# Editing an antibody against a bacterial HMA domain-containing protein

Our target was a bacterial HMA domain-containing protein: MSEIEFYVPAMHCAHCIHTIKMELHELNGVRAVEADLSSKKVRVQYEAPATPESIEKLLVEINYPPQKA

We started from this antibody Fv, with heavy (HC) and light (LC) chains each numbered sequentially: VH: EVQLVESGGGLVQPGGSLRLSCAASGFPFYRSRMNWVRQAPGKGLEWVGQIGSKYLDYTTHYAESVKGRFTISRDDSKNSLYLQMNSLKTEDTAVYYCARGLSGGPDSSYWGQGTTVTVSS VL: DIVMTQTPLSLSVTPGQPASISCKSSQSLVTPSGLTPLNWVLQKPGQSPQRLIYEISLRSSGVPDRFSGSGSGTDFTLKISRVEAEDVGVYYCMQDLSLPTFGQGTKLEIK

The two are predicted to dock like this:
């Protein structure tokens, strides 16, 4: 079980949080997603076949691109 | 414009087979989990099964009442979802709906118009 | 399977009056990520189902604010603050924690 954290500045509301959580759970290997609206941080617990690269790619595809904080 | 259009329903005898299709447009079908839901005449909604996107390795799940008899498949190049129904029983008589995102974000839930399957002697 | 139990199964309401529908799940619907995939679906006469509420209380796009959802854990409620004629139909709660299951439905009629 691995964990990674992303800064997602486009996450502005409860619907954004829900969308990110639901879409990331569509990746095989994603086990849990935490999102904090005030810090704009998304924390993902994952295992193979999910990777930081595949998680980041999906975030970009759904218009929530992570950035460096 | 999101559209889901079911087809392939009809009258079939018990023990027979039928294949339903669902043509999808207006959303990213390739990364969407898809569902079949049915409704028997005068009855409530019953989930039939689902198929994951390529990101879930197209993993399928079925309601116990149809397991072993029904097979869900998809063709992402044609934006199409399928339901192969074998060994049909009279209790399979229903309107069959194709549905995206039974749960999900504010714009993610869509249902087709349904196609009717009648299993009768 | 998670059993969803709705009460009442039938409602008859005068236009402009509130309505309330209860849904109970046979087990908690909370995921490790803090999601609770509890949805409300309306099927109007002669129409396909349409989702009204997701995640207990969040309205789908285009759903009027007279519809509200609440609850937690195993107990959930859909409220309509002022029922209108176009609100007639059958209301289902539905869980998507594991394999999806629906409640029995609540038929809403206008007096």
């Amino acid at each position: 079980m691995s964990e990674i954290e992303f800064y997602v500045p486009a996450m502005h509301c409860a619907h954004c949080i829900h969308t990110i959580k639901m879409e990331l759970h569509e990746l095989n290997g994603v086990r849990a997603v935490e999102a904090d609206l005030s810090s704009k941080k998304v924390r993902v617990q994952y295992e193979a076949p999910a990777t930081p690269e595949s998680i980041e790619k999906l975030l970009v595809e759904i218009n929530y691109p992570p950035q460096k904080a | 414009e999101v559209q889901l259009v079911e087809s392939g329903g009809g009258l079939v005898q018990p023990g027979g087979s039928l294949r339903l299709s669902c043509a999808a447009s207006g959303f990213p079908f390739y990364r969407s989990r898809m569902n079949w839901v049915r409704q028997a005449p005068g009855k409530g909604l019953e989930w039939v099964g689902q198929i994951g996107s390529k990101y879930l390795d197209y993993t399928t799940h079925y309601a116990e009442s149809v397991k072993g008899r029904f097979t869900i498949s998809r063709d992402d190049s044609k934006n199409s979802l399928y339901l192969q129904m074998n060994s049909l029983k009279t209790e399979d008589t229903a309107v069959y709906y194709c549905a995206r995102g039974l749960s999900g974000g504010p714009d993610s839930s869509y249902w087709g118009q349904g196609t009717t399957v009648t299993v009768s002697s | 399977d998670i059993v969803m139990t709705q009460t009442p199964l039938s409602l008859s309401v005068t236009p402009g009056q509130p309505a309330s529908i209860s849904c109970k799940s046979s087990q908690s619907l909370v995921t490790p990520s803090g999601l609770t995939p509890l949805n409300w679906v309306l099927q109007k006469p002669g129409q396909s189902p349409q989702r009204l509420i997701y995640e207990i209380s969040l309205r789908s796009s285009g759903v009027p604010d007279r519809f509200s959802g609440s609850g937690s854990g195993t107990d959930f409620t859909l409220k309509i603050s002022r029922v209108e004629a176009e609100d007639v139909g059958v209301y289902y709660c539905m869980q998507d924690l594991s394999l999806p299951t629906f409640g029995q439905g609540t038929k809403l009629e206008i007096k």

Every structure and effect described here was computed by a predictive model rather than measured.

## LC CDR1 and HC CDR2

We began with LC L35Y, in CDR1, which was predicted to weaken binding. The leucine had rested against target K21 and M22, on a helix. The tyrosine could not be placed reliably, so we could only suspect that its ring was too bulky. The starting design remained the incumbent, our best so far.

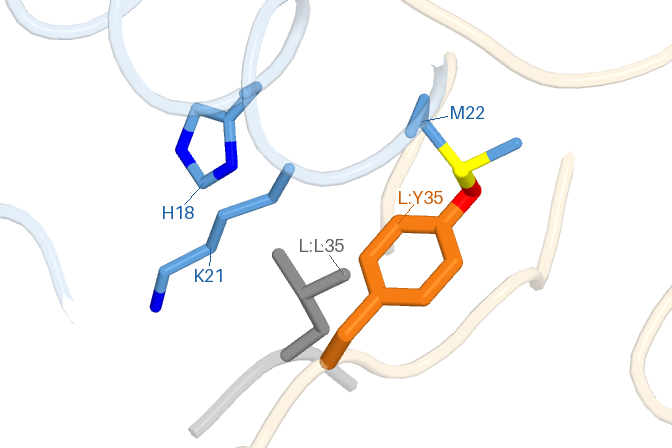
LC L35Y, with the old side chain in gray, the new one in orange, and target H18, K21 and M22 in blue. Here and below, any dashes link polar atoms that lie close in one sampled model; only those that persist from model to model count as bonds in the text.

Round two, HC L56K in CDR2, was predicted to stabilize the complex, and it became the incumbent. Leucine had lain against target E26 and N28. Lysine kept the E26 contact and added a hydrogen bond to the backbone of target H25. A long, positive side chain plausibly suited this acidic end of the helix.

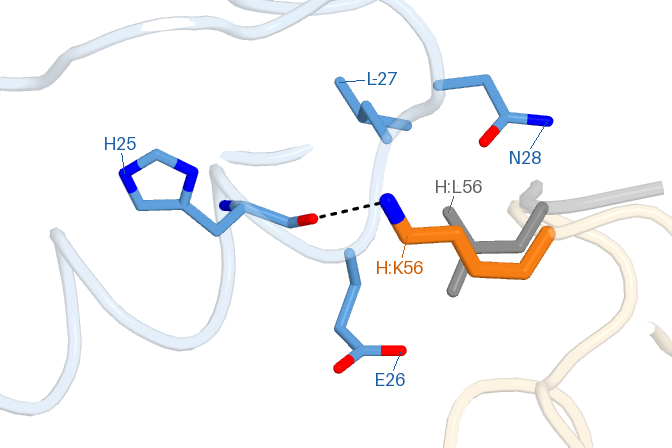
HC L56K beside target H25, E26, L27 and N28.

Next door, HC D57N left predicted binding about the same. Aspartate had made a hydrogen bond to N28, in a target loop, whereas asparagine only grazed it. That bond apparently mattered little. As with every tie, we kept the incumbent.

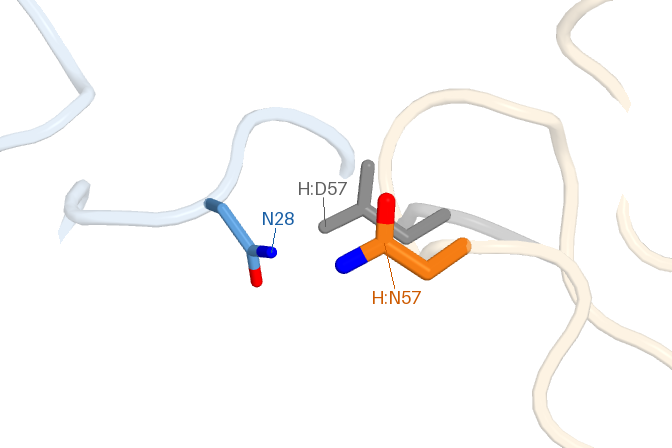
HC D57N with target N28.

## The target's histidines and glutamates

Round four paired HC Y30V in CDR1 with LC Y54R in the framework, and together they were predicted to destabilize the complex. Valine lost the tyrosine's hydrogen bond and packing with target E61. Arginine formed hydrogen bonds to target H15 and H18 but no longer packed against H15. Either edit could have been responsible.

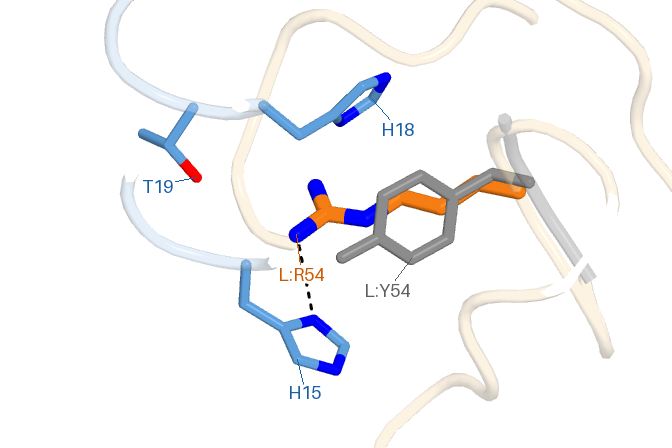
LC Y54R near target H15, H18 and T19.

HC R31H in CDR1, combined with HC G104Y in CDR3, was predicted to weaken binding. Arginine's salt bridges to target E23 and E61 gave way to a histidine hydrogen bond to E23. The new tyrosine settled against target M22, E23 and E26, with a hydrogen bond to E26. Perhaps that could not repay the lost charge pairing, though the edits were not tested separately.

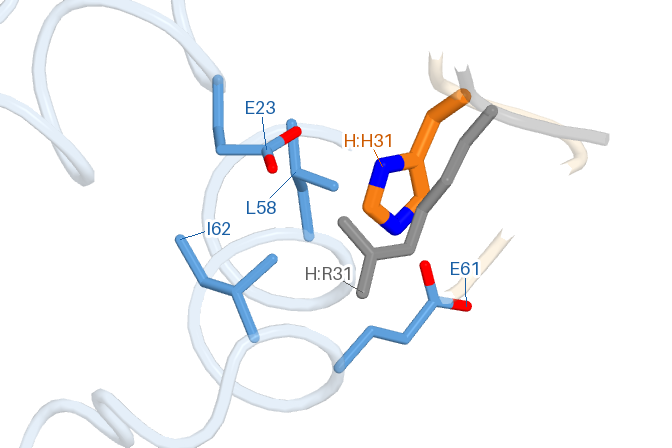
HC R31H with target E23, L58, E61 and I62.

In round six, HC Y55W in CDR2 made no real difference to predicted stability. Tryptophan stayed against target L27 but gave up hydrogen bonds to target N28 and E61, while HC R31 gained contact with target L58. This suggested that an aromatic ring mattered more here than those bonds.

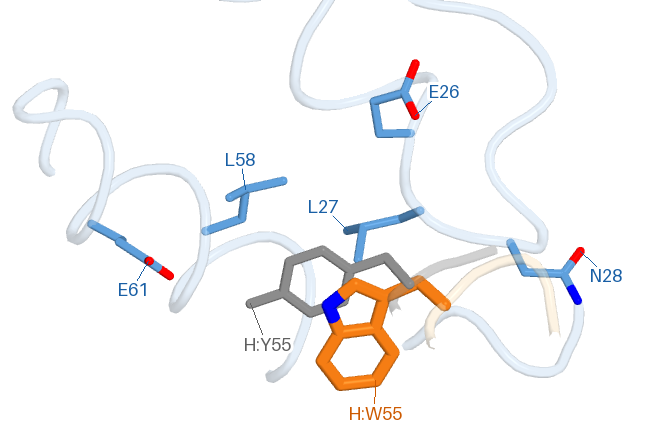
HC Y55W among target E26, L27, N28, L58 and E61.

Then came LC Y54H with its CDR2 neighbor LC E55N, and predicted binding held steady. Both new side chains still leaned on target H18, although LC position 54 lost its hydrogen bond and packing with target H15. In this combination, those H15 contacts seemed dispensable.

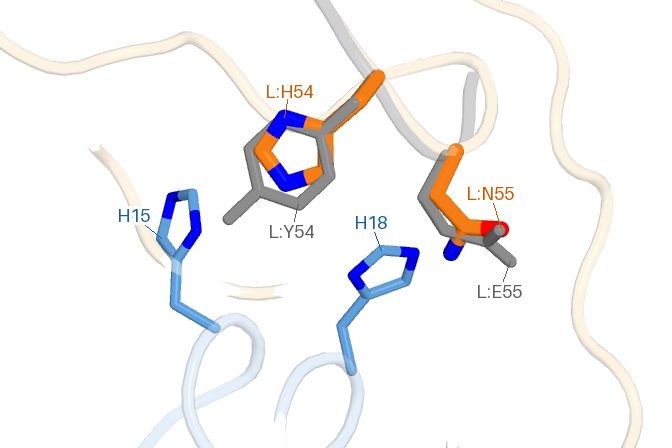
LC Y54H and LC E55N beside target H15 and H18.

## Around the target's helix end and adjoining loop

Round eight combined HC G104A with LC S33D in CDR1, leaving the complex about as stable in the prediction. The glycine had only brushed target H18, and alanine found no lasting contact. Aspartate preserved serine's hydrogen bonds to target K21, H25 and the V33 backbone, so another small polar residue appeared able to do that job.

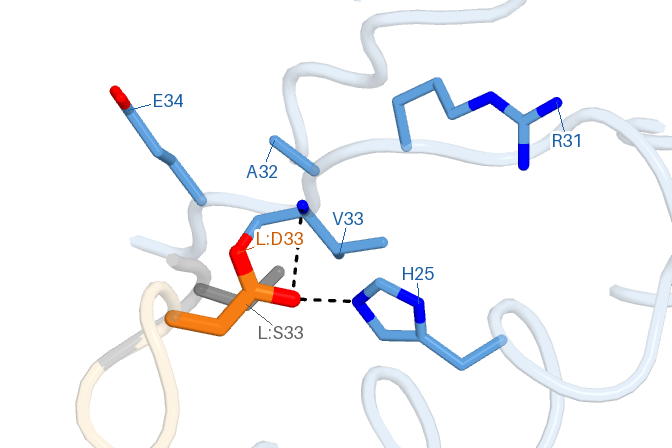
LC S33D with target H25, R31, A32, V33 and E34.

HC Y30V together with HC D57S was predicted to destabilize the complex. Valine again lost touch with target E61, and serine dropped the hydrogen bond to target N28. Since HC D57N had shed that bond harmlessly, suspicion fell on the missing tyrosine, but HC Y30V was never tried alone.

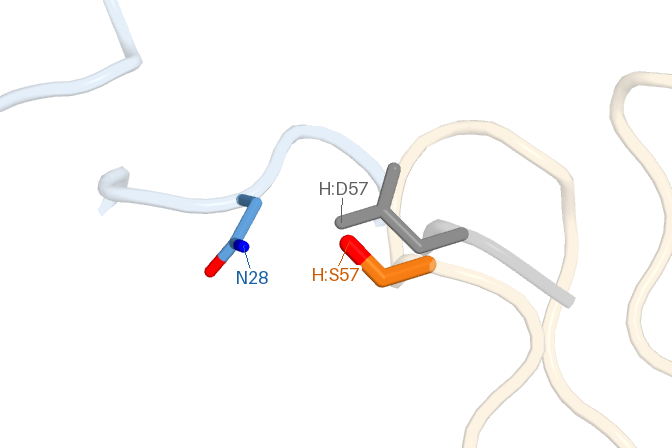
HC D57S next to target N28.

With LC P100T, in CDR3, round ten brought no appreciable change in predicted binding. Neither proline nor threonine made sustained contact with the target, which fitted a position outside the interface.

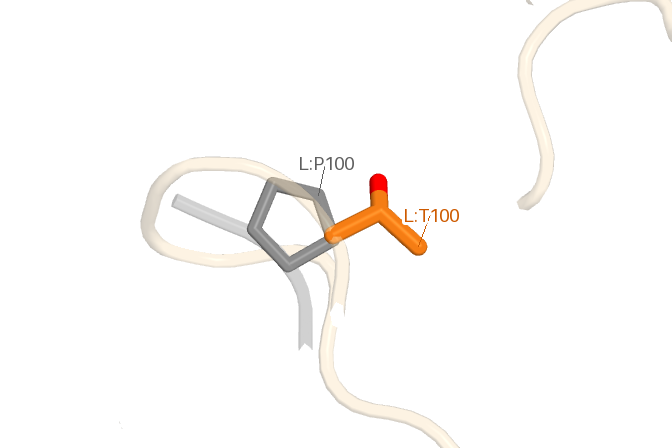
LC P100T, with no target residue close enough to draw.

The pair HC K56S and LC S33A was predicted to weaken binding. The short serine lost lysine's hydrogen bond to the target H25 backbone and scarcely reached target E26. Alanine, lacking a hydroxyl, lost hydrogen bonds to target H25 and V33, although its backbone still bonded to target K21. Both edits removed polar contacts, and we could not apportion the cost.

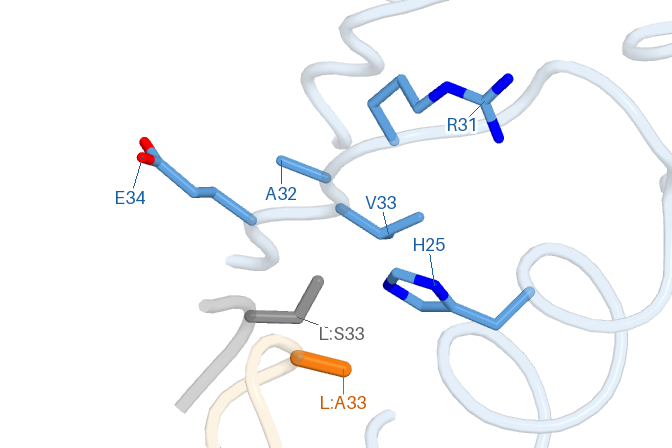
LC S33A near target H25, A32 and V33.

Round twelve, HC Y55R, was predicted to destabilize the complex. Arginine stayed against target L27 and formed a salt bridge with target E61. But consider its neighbors: HC Y30 lost its hydrogen bond to E61, HC R31 its salt bridge with target E23, and HC K56 its bond to the target H25 backbone. Although that lysine found other partners, the extra charge seemed to disturb more than it added.

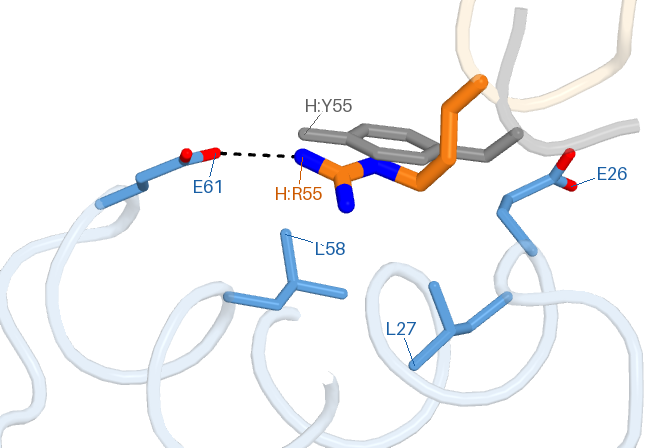
HC Y55R with target E26, L27, L58 and E61.

HC K56V was predicted to weaken binding severely. Lysine had reached the target's H25 backbone and E26, but valine yielded no trustworthy structure, so its contacts could not explain the drop. Being short, branched and nonpolar, it probably offered neither leucine's reach nor lysine's hydrogen bonding.

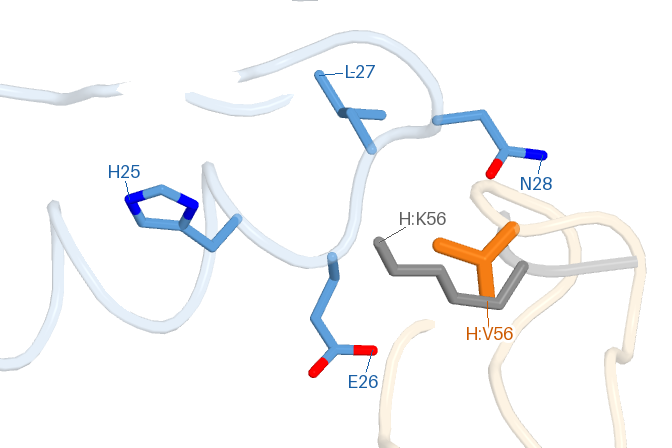
HC K56V beside target H25, E26, L27 and N28.

## Along the target's helical face

In round fourteen, HC S103L in CDR3 was predicted to leave stability essentially unchanged. Serine had skimmed target H18 and M22, and leucine merely skimmed target E26. HC L102 gained packing with M22 while HC Y55 and HC D57 lost hydrogen bonds to target N28, so the larger side chain brought no evident net benefit.

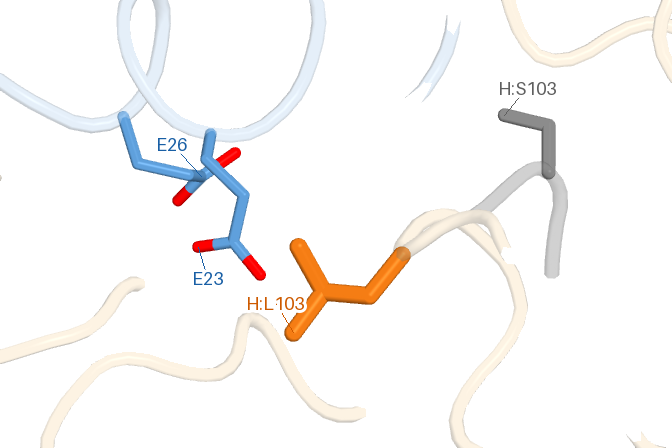
HC S103L near target E23 and E26, with the old binder laid onto the new pose.

LC T31N in CDR1, made alongside LC Y54F, was predicted to strengthen binding, and both edits joined HC L56K in the incumbent. Threonine had made no lasting contact, and asparagine only brushed target H25. Phenylalanine kept a ring against target H18 while giving up tyrosine's hydrogen bond to target H15. These contacts did not explain the gain, and neither edit could claim it alone.

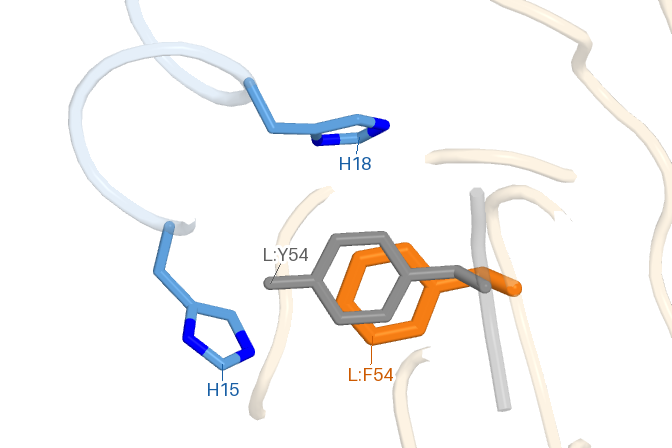
LC Y54F with target H15 and H18.

On that new background, LC E55Q was predicted to destabilize the complex. Glutamate and glutamine both lay against target H18, so the contacts offered no explanation. Lost charge was a tempting answer, but uncharged asparagine had been tolerated alongside LC Y54H. Any preference for glutamate may therefore have depended on its neighbors.

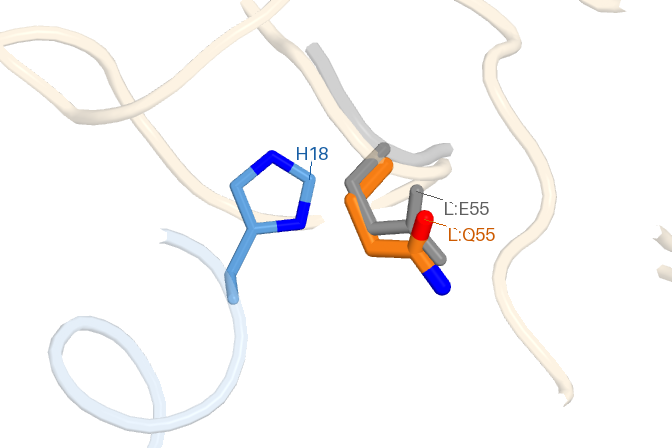
LC E55Q beside target H18.

Round seventeen, LC P37L in CDR1, was predicted to stabilize the complex and was carried into the incumbent. Proline had had no steady hold on the target, whereas leucine reached target M22. Covering methionine's greasy side chain with another nonpolar group was the likely benefit.

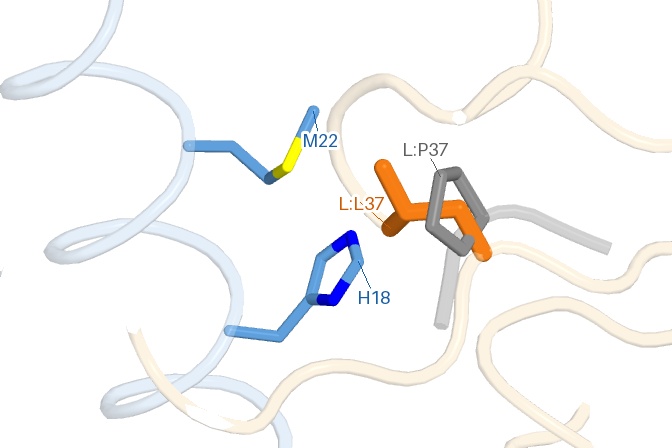
LC P37L with target H18 and M22.

HC Y55W, tried again on this incumbent, left predicted binding much as it was. Like tyrosine, tryptophan sat against target E26 and L27, and both it and HC R31 now reached target L58. More contact did not amount to a better design, so tyrosine stayed.

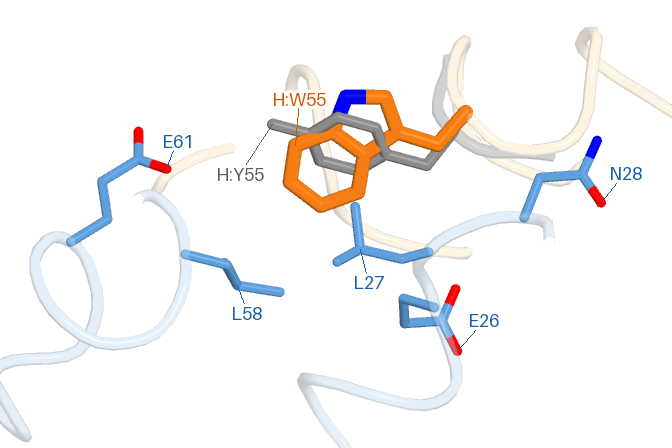
HC Y55W near target E26, L27, N28, L58 and E61.

## The interface as a whole

The best design carried HC L56K with LC T31N, P37L and Y54F, and was predicted to bind far more strongly than the start, through a confidently modelled interface. Its sequence was: VH: EVQLVESGGGLVQPGGSLRLSCAASGFPFYRSRMNWVRQAPGKGLEWVGQIGSKYKDYTTHYAESVKGRFTISRDDSKNSLYLQMNSLKTEDTAVYYCARGLSGGPDSSYWGQGTTVTVSS VL: DIVMTQTPLSLSVTPGQPASISCKSSQSLVNPSGLTLLNWVLQKPGQSPQRLIFEISLRSSGVPDRFSGSGSGTDFTLKISRVEAEDVGVYYCMQDLSLPTFGQGTKLEIK

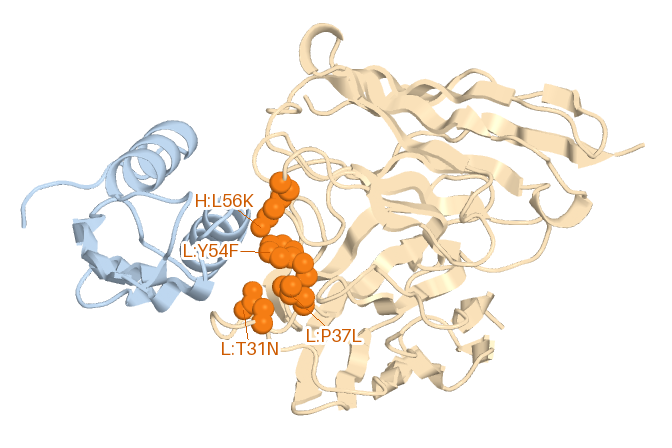
The whole final complex, with the target pale blue, the binder pale orange, and side chains that differ from the start as orange spheres.

So what did this target want from a binder? Around its glutamates, the predictions favored positive charges and hydrogen-bond donors. HC R31 paired with target E23, HC R33 with target E26, and HC Y30 bonded to target E61. They also favored a long lysine at HC 56, reaching the target H25 backbone, and an aromatic ring at HC 55, against target L27.

Along the helix, they favored leucines at LC 35 and 37 against target M22, and a ring at LC 54 with glutamate at LC 55 against target H18. A small polar side chain at LC 33 supplied hydrogen bonds to target H25 and V33.

The clearest things to avoid were valine at HC 56, arginine at HC 55, tyrosine at LC 35 and glutamine at LC 55. With less certainty, because those edits came in pairs, the predictions also favored keeping HC Y30, HC R31 and a polar group at LC 33.